Designing a nanobody against a bacterial rhamnosyltransferase

An exposed leucine sits at the heart of a helical site on the target, a rhamnosyltransferase from Alphaproteobacteria, among other nonpolar side chains and a scattering of aspartates and arginines. The binder is a 117-residue nanobody. All structures and effects on binding described here are computed predictions, not measurements.

Target sequence: MPKRRKAGSERGRIALWHSLAHIEFVAIDLALDMAGRFGGEMSREFIDDFLNVAADEALHFALIERHLATMGSHYGALPAHGGLWDAASETRHDVAARLAVVPMVLEARGLDVTPGTRDRVKALGDARGAVILQRILDDEIRHVRYGANHFDAEAKRRNAAPAILWKTLVSRHFHGVVKPPFNDSARSAAGLSREFYAALV

Starting nanobody: QVQLQESGGGLVQPGGSLRLSCAASGFTSDIVAMRWYRQAPGEEREFVAFILWIGGITNYADSVKGRFTISRDNGKNTLYLQMNSLKPEDTAVYFCVAQGFDPSNSWGQGTQVTVSS

A model of the two together, with the target as the first chain:
């Protein structure tokens, strides 16, 4: 049993890991929807890449669920938000819009926020939680890269400049805000250069 | 790593059925997802069916939806592919693939399915 904490601190810890579990649970379905909905019009590599994403997200979910169990909780113990499915619904008819919003905005936000969450969790004495978050961060770079690579290919097929097409589709279909701070090094490693997102501030 | 052994391939008439099996051994507790791929002569491998080990969620290629069913038997660490209403274009070597905690995939040796027209 890790350090004894105030009831609010323990509830706050459970709430964090529950929200992370929900994100990964929904991410499984989003990756499968990407492969199933758009796979027939895209490449074999597209299908393989997003099935790999689905399996990675299932692994992440399993790791978080086990971690919740060590805290005496489970996925489904708390309410969850539907915002990820709203973004999927907005982009269901256009693979370029789906790639621009789901991997290249929503998953890319994870690159920006996960390191801070990992460091806070570690500083509070949760070394296992920090390891889980590091694994998620490492896999997430690859997932954004899949999205960016396939977006570039689709932009070329449409005879469009990728960064211009991306900005157009994000402004049209994403109803949130793309805002700093950005993890520029992780985004660059994922093939999401500042050319895409710097002008949106 | 996981070791995979496919079986159940063979020659079948159009409209017929086959059931492929994939026996998993080694570090099978690490399995997260499994898949079937196929490869026709002179072609690249193509996705057929996918199953998550957690929760049993499935996904299929459009060309096999409604005809093929992926399933598992956790007690025997065995993956199945039930193939119904077979067509000549289903002729291929069928591969079982496992993805575990290690991000690299494990592949079986393949089993031949031949649908004569």
């Amino acid at each position: 049993m890790p350090k004894r904490r105030k009831a609010g601190s323990e509830r706050g810890r459970i709430a964090l890991w529950h929200s992370l579990a929900h994100i990964e649970f929904v991410a499984i379905d989003l990756a499968l929807d990407m492969a199933g909905r758009f796979g027939g019009e895209m490449s074999r590599e597209f299908i393989d890449d997003f099935l790999n994403v689905a399996a990675d997200e299932a692994l992440h979910f399993a790791l978080i669920e086990r971690h919740l169990a060590t805290m005496g909780s489970h996925y489904g113990a708390l309410p969850a938000h539907g915002g990820l499915w709203d973004a999927a619904s907005e982009t269901r008819h256009d693979v370029a819009a789906r790639l621009a919003v789901v991997p290249m905005v929503l998953e890319a936000r994870g690159l920006d926020v996960t390191p801070g969450t990992r460091d806070r969790v570690k500083a509070l004495g949760d070394a296992r939680g920090a390891v889980i978050l590091q694994r998620i961060l490492d896999d997430e770079i690859r997932h954004v890269r899949y999205g960016a690579n396939h977006f570039d290919a689709e932009a070329k097929r449409r005879n469009a400049a990728p960064a211009i097409l991306w900005k157009t589709l994000v402004s049209r279909h994403f109803h949130g805000v793309v805002k700093p701070p950005f993890n520029d090094s992780a985004r660059s490693a994922a093939g999401l250069s500042r050319e895409f997102y710097a002008a949106l501030v | 790593q996981v070791q995979l052994q496919e079986s159940g391939g063979g020659l079948v008439q159009p409209g017929g059925s086959l059931r492929l099996s994939c026996a998993a051994s080694g570090f099978t507790s690490d399995i997260v997802a499994m898949r079937w791929y196929r490869q026709a002569p002179g072609e690249e491998r193509e996705f057929v069916a996918f199953i998550l080990w957690i929760g049993g969620i499935t996904n299929y290629a459009d060309s096999v939806k409604g005809r093929f069913t992926i399933s598992r038997d956790n007690g025997k660490n065995t993956l199945y592919l039930q193939m119904n209403s077979l067509k000549p274009e289903d002729t291929a070597v069928y591969f079982c693939v496992a993805q575990g905690f290690d991000p690299s995939n494990s592949w079986g040796q393949g089993t031949q399915v031949t649908v004569s027209s």

Numbering runs sequentially along each chain and follows no antibody scheme. Every substitution is in the binder, whose binding loops are CDR1, CDR2 and CDR3. Each trial is made from, and compared with, the best design so far, called the parent.

Trial 1. Is Phe50Trp predicted to improve on the parent?

Result: No, it is a large step backward. Phe50 in CDR2 rests against target Leu32 and Leu51, whereas the variant cannot be placed reliably. The larger indole ring may not fit there.

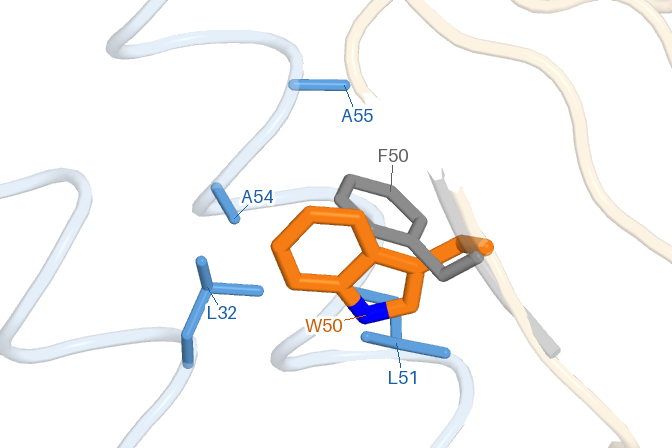
Phe50Trp laid onto the parent's pose, with the old side chain gray, the new one orange, and target Leu32, Leu51, Ala54 and Ala55 blue. Dashes in these pictures mark polar contacts in a single prediction; some don't hold up in repeat predictions, and the text doesn't count them.

Trial 2. Only gains in predicted binding are kept. Does Phe101Ile qualify?

Result: It doesn't; predicted binding is about flat. This CDR3 position loses its packing against target Leu59 but keeps its backbone hydrogen bond to target Arg135, suggesting that the aromatic ring is dispensable.

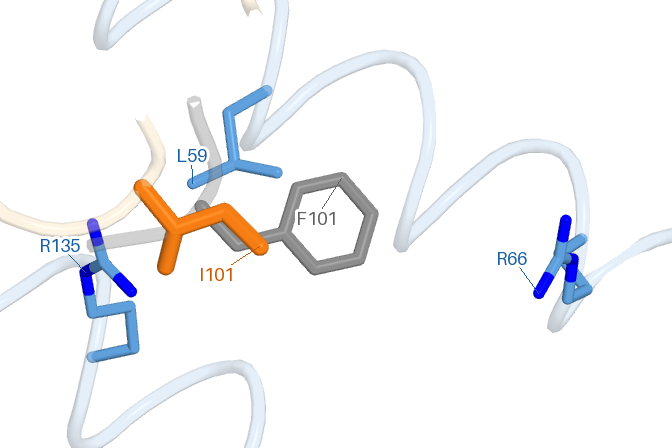
Phe101Ile beside target Leu59, Arg66 and Arg135.

Trial 3. Does Ala33Ser with Phe50Tyr outperform the parent?

Result: No, it is predicted to underperform badly. Ala33 in CDR1 only grazes target Ala55, while Phe50 meets the target's leucines. Both substitutions bring hydroxyls toward nonpolar surface, a possible cost, but no dependable complex emerges to assign blame.

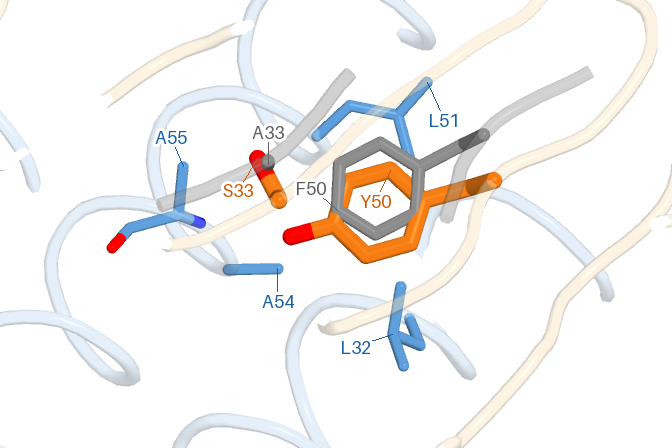
Ala33Ser and Phe50Tyr near target Leu32, Leu51 and Ala55.

Trial 4. Are Val32Thr, Phe50Leu and Pro103Leu together expected to be an improvement?

Result: No, they are far worse. In the parent, Val32 of CDR1 lies against target Ala55 and Leu59, Phe50 covers target Leu32 and Leu51, and Pro103 of CDR3 brushes target Arg142. The variant's placement is uncertain, and the three effects cannot be separated.

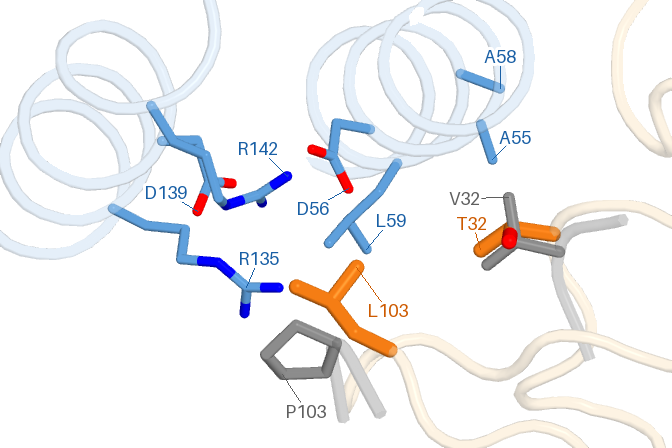
Val32Thr and Pro103Leu near target Ala55, Leu59 and Arg142.

Trial 5. Does Leu52Phe with Ile57Gly qualify as a gain?

Result: It doesn't; predicted binding falls sharply. In CDR2, Leu52 contacts target Ala58, and Ile57 skims target Asp29 and Leu32. One substitution adds bulk, the other removes a side chain, and either could explain why no convincing complex is found.

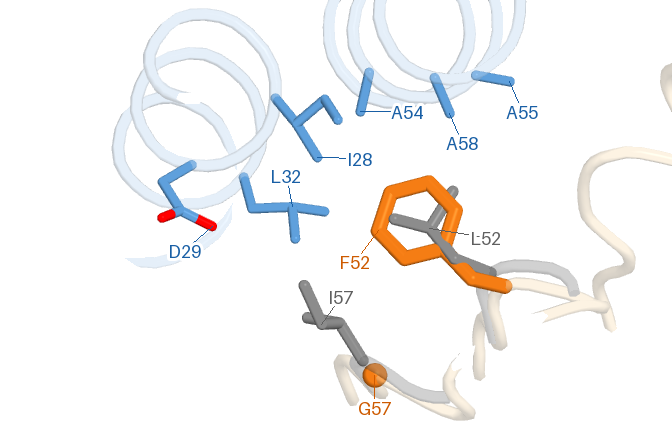
Leu52Phe and Ile57Gly near target Asp29, Leu32 and Ala58.

Trial 6. Does Leu52Phe alone outperform the parent?

Result: No, it underperforms severely in the prediction. Even with Ile57 intact, the binder has no settled position. A rigid ring is probably too bulky where leucine meets target Ala58, close to the helix backbone.

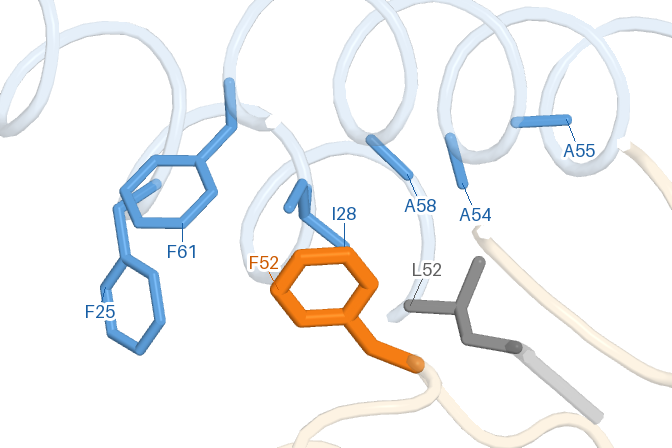
Leu52Phe among target Phe25, Ile28, Ala58 and Phe61.

Trial 7. Is Asn105Ser predicted to be an improvement?

Result: No, it is a major setback. Asn105 in CDR3 makes only glancing contact with target Asn52, yet the serine variant cannot be positioned with confidence. So faint a contact does not explain the loss.

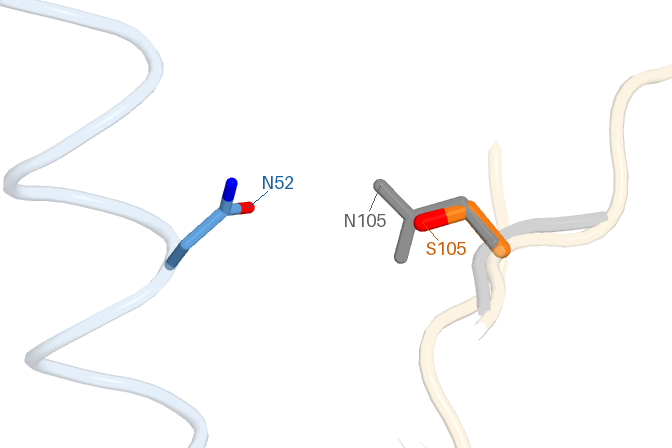
Asn105Ser laid onto the parent's pose beside target Asn52.

Trial 8. Does Phe50Met make the cut?

Result: It doesn't; modelled binding drops steeply, and no reliable pose remains. Methionine is nonpolar but flexible, so target Leu32 and Leu51 seem to favor the shape of the phenyl ring as well as its hydrophobicity.

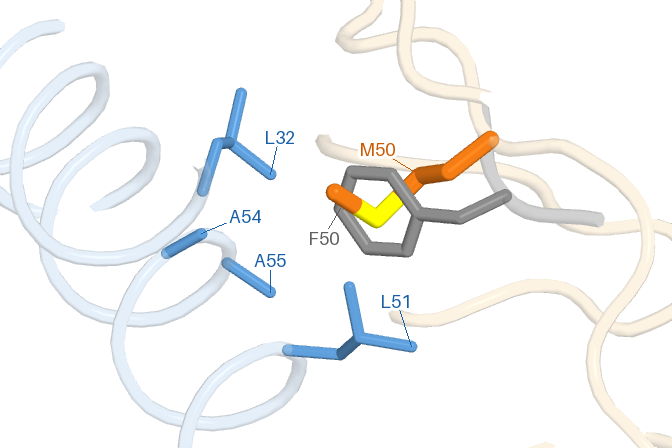
Phe50Met near target Leu32, Leu51, Ala54 and Ala55.

Trial 9. Does Ala33Ser with Phe101Trp beat the parent?

Result: No, it is predicted to fall far behind. Serine adds polarity near target Ala55, and tryptophan enlarges the ring that lay against target Leu59. Without a trustworthy complex, either remains a possible cause.

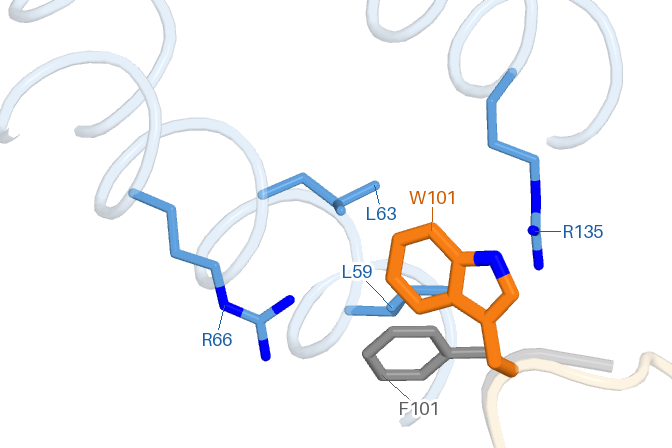
Phe101Trp laid onto the parent's pose near target Leu59, Leu63, Arg66 and Arg135.

Trial 10. Is Leu52Phe with Phe101Leu expected to improve on the parent?

Result: No, it is a long step backward. The original side chains meet target Ala58 and Leu59 respectively, while the variant's contacts are uncertain. Leu52Phe is very damaging alone, so this says little about leucine at binder position 101.

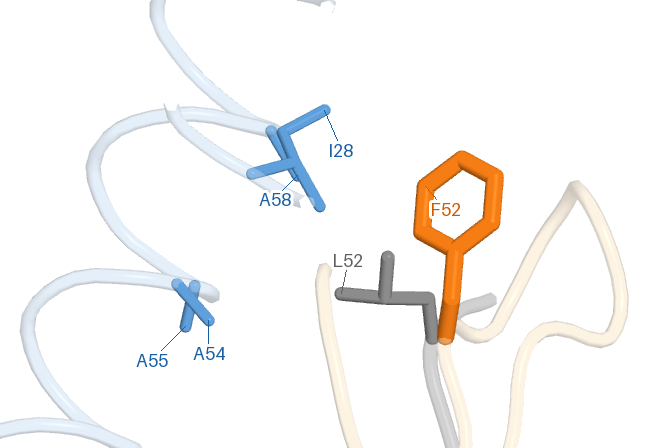
Leu52Phe laid onto the parent's pose near target Ile28, Ala55 and Ala58.

Trial 11. Does Arg35Phe qualify to be carried forward?

Result: It doesn't; predicted binding goes far down. Arg35 in CDR1 lies along target Leu51 and hydrogen-bonds to target Asn52. Phenylalanine cannot supply that bond, which may be why the variant finds no clear placement.

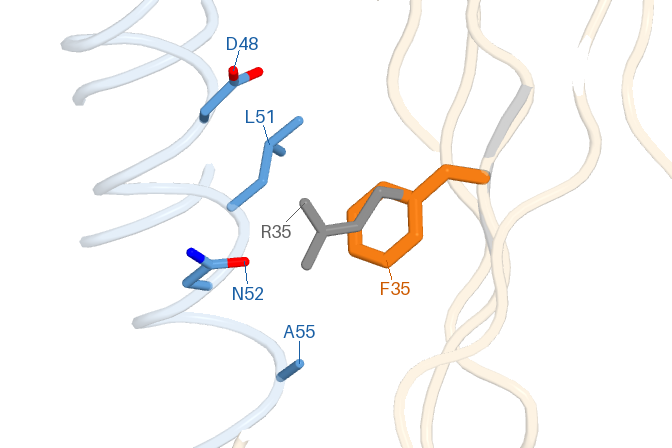
Arg35Phe laid onto the parent's pose near target Asp48, Leu51 and Asn52.

Trial 12. Does Phe50Tyr alone outperform the parent?

Result: No, it is predicted to underperform. Tyrosine keeps the packing against target Leu32 and Leu51 and adds hydrogen bonding to the backbone of target Leu51 and Ala55. However, binder Asn59 loses its bond to the backbone of target Leu32, so accommodating the hydroxyl may shift CDR2. The loss is milder than in trial 3, suggesting that Ala33Ser adds harm there.

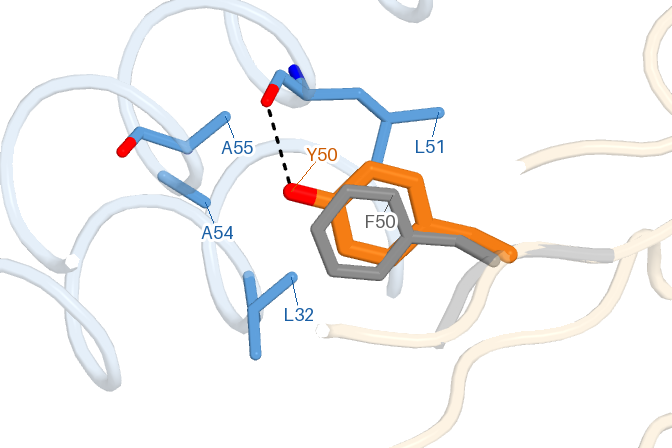
Phe50Tyr beside target Leu32, Leu51, Ala54 and Ala55.

Trial 13. Is Asn105Leu predicted to improve on the parent?

Result: Yes, it is an improvement, and it becomes the parent. Leucine, like asparagine, only grazes target Asn52, so the contacts offer no explanation. Given the loss with serine, side-chain bulk may help support CDR3.

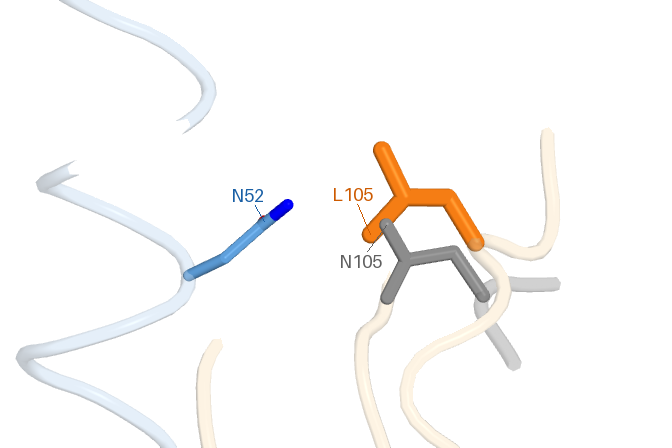
Asn105Leu beside target Asn52.

Trial 14. Does Arg35Ser with Phe101Val qualify as a gain?

Result: It doesn't; computed binding falls heavily, leaving the pose in doubt. Serine is probably too short to reach target Leu51 and Asn52 as arginine does, and valine offers target Leu59 less surface. Trials 2 and 11 point toward the lost arginine, though neither substitution is tested alone.

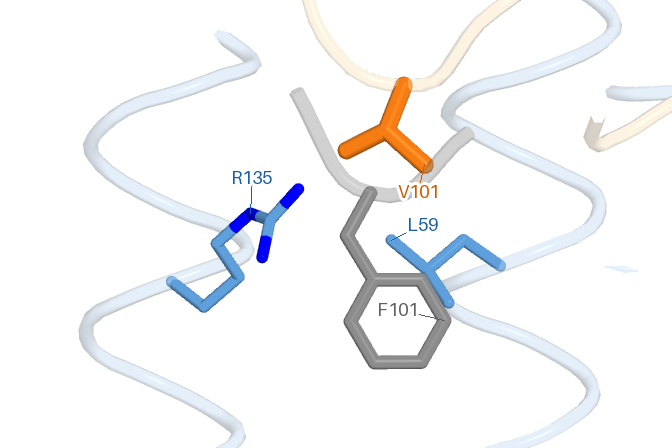
Phe101Val near target Leu59 and Arg135.

Trial 15. Does Pro103Arg outperform the parent?

Result: No, its predicted binding is weaker. Arginine keeps proline's packing against target Arg142 and forms a salt bridge with target Asp139, but brings positive charge close to target Arg135 and Arg142. Repulsion, or the loss of proline's rigidity, may outweigh the bridge.

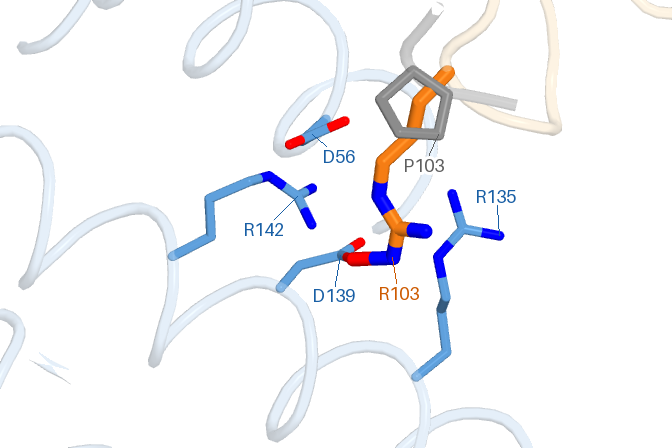
Pro103Arg among target Asp56, Arg135, Asp139 and Arg142.

Trial 16. Is Gln99Tyr with Phe101Thr expected to be an improvement?

Result: Yes, a large one, and both join Asn105Leu in the parent. Gln99 in CDR3 rests against target Ala55, whereas tyrosine spreads across target Asn52, Ala55 and Asp56 and hydrogen-bonds to that aspartate. Thr101 preserves the packing against target Leu59 and the backbone bond to target Arg135. Tyrosine's broader contact is a plausible cause, but the gain belongs to the pair.

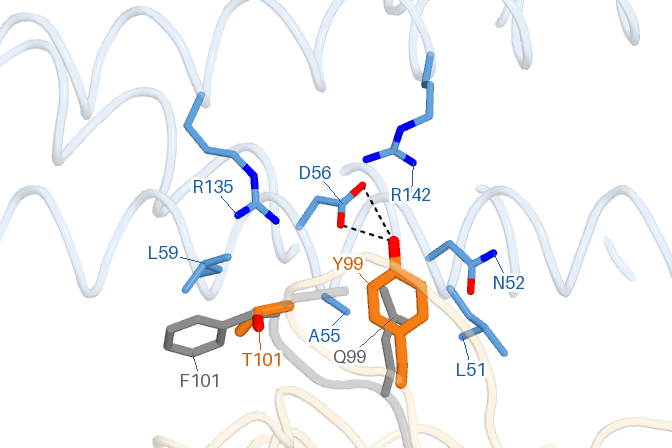
Gln99Tyr and Phe101Thr near target Asn52, Ala55, Asp56, Leu59 and Arg135.

Trial 17. Do Gly55Leu, Ile57Arg and Pro103Arg together make the cut?

Result: They do; predicted binding goes up, and all three are carried forward. In CDR2, Gly55 has no lasting contact, whereas leucine reaches target Phe61. Ile57 only skims target Ile28 and Leu32, whereas arginine lies against target Phe25 and forms a salt bridge with target Asp29.

Binder Arg103 replaces proline's now faint contacts with the same mix of attraction and repulsion as in trial 15, and binder Arg35 loses its packing against target Leu51. Since Pro103Arg alone hurts an earlier parent, the CDR2 pair may supply the gain, but no variant isolates it.

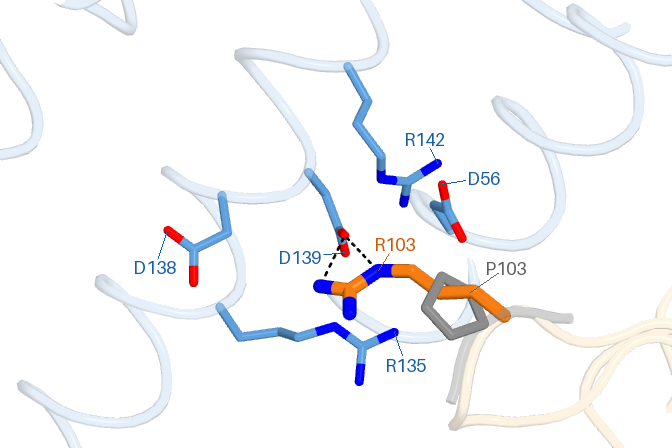
Pro103Arg near target Arg135, Asp138, Asp139 and Arg142.

Trial 18. Does Phe50Trp, made in this parent, outperform it?

Result: No, it is predicted to underperform by a wide margin. Tryptophan keeps contact with target Leu32 and Leu51 and extends to target Ala54 and Ala55, but binder Leu55 comes away from target Phe61. The bigger ring may gain local contact by displacing the rest of CDR2.

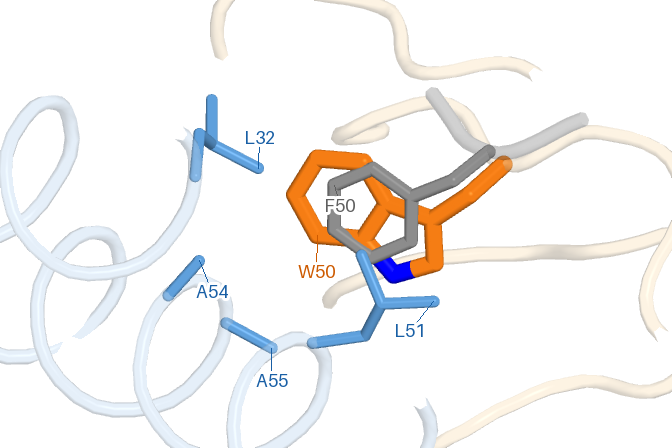
Phe50Trp beside target Leu32, Leu51, Ala54 and Ala55.

The best design overall comes from trial 17 and is predicted to bind far better than the starting nanobody. It carries Gly55Leu, Ile57Arg, Gln99Tyr, Phe101Thr, Pro103Arg and Asn105Leu.

Final nanobody: QVQLQESGGGLVQPGGSLRLSCAASGFTSDIVAMRWYRQAPGEEREFVAFILWILGRTNYADSVKGRFTISRDNGKNTLYLQMNSLKPEDTAVYFCVAYGTDRSLSWGQGTQVTVSS

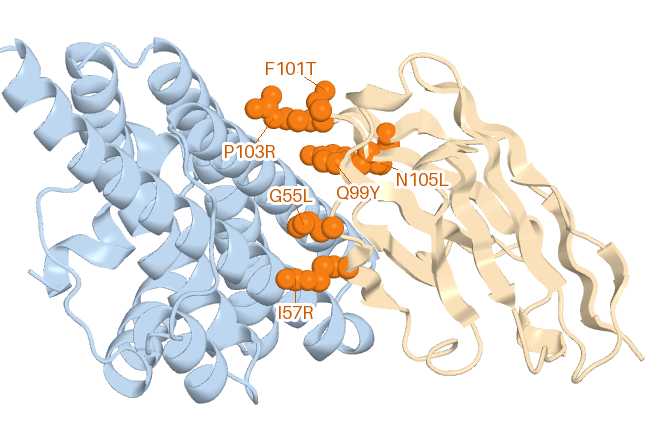
The whole final complex, with the target pale blue, the binder pale orange and the side chains that differ from the start as orange spheres.

The predictions favor a closely fitted nonpolar center, with binder Phe50 against target Leu32 and Leu51, and binder Leu52 against target Ala55 and Ala58. They also favor keeping Arg35, a long hydrogen-bond donor that reaches target Asn52. Binder Tyr37, Glu44, Phe47 and Asn59 contact target Asp48, Arg44, Ile47 and Leu32 respectively, although no trial varies them.

Around that center, the favored combinations put tyrosine at binder position 99 toward target Asp56, leucine at 55 toward target Phe61, and arginine at 57 toward target Phe25 and Asp29. Binder position 101 can keep its backbone bond to target Arg135 without an aromatic side chain, position 105 prefers leucine for unclear reasons, and arginine at 103 has no demonstrated benefit of its own. The predictions argue against replacing binder Phe50 or Arg35, enlarging Leu52 to phenylalanine, and placing serine at 105 or, less certainly, at 33.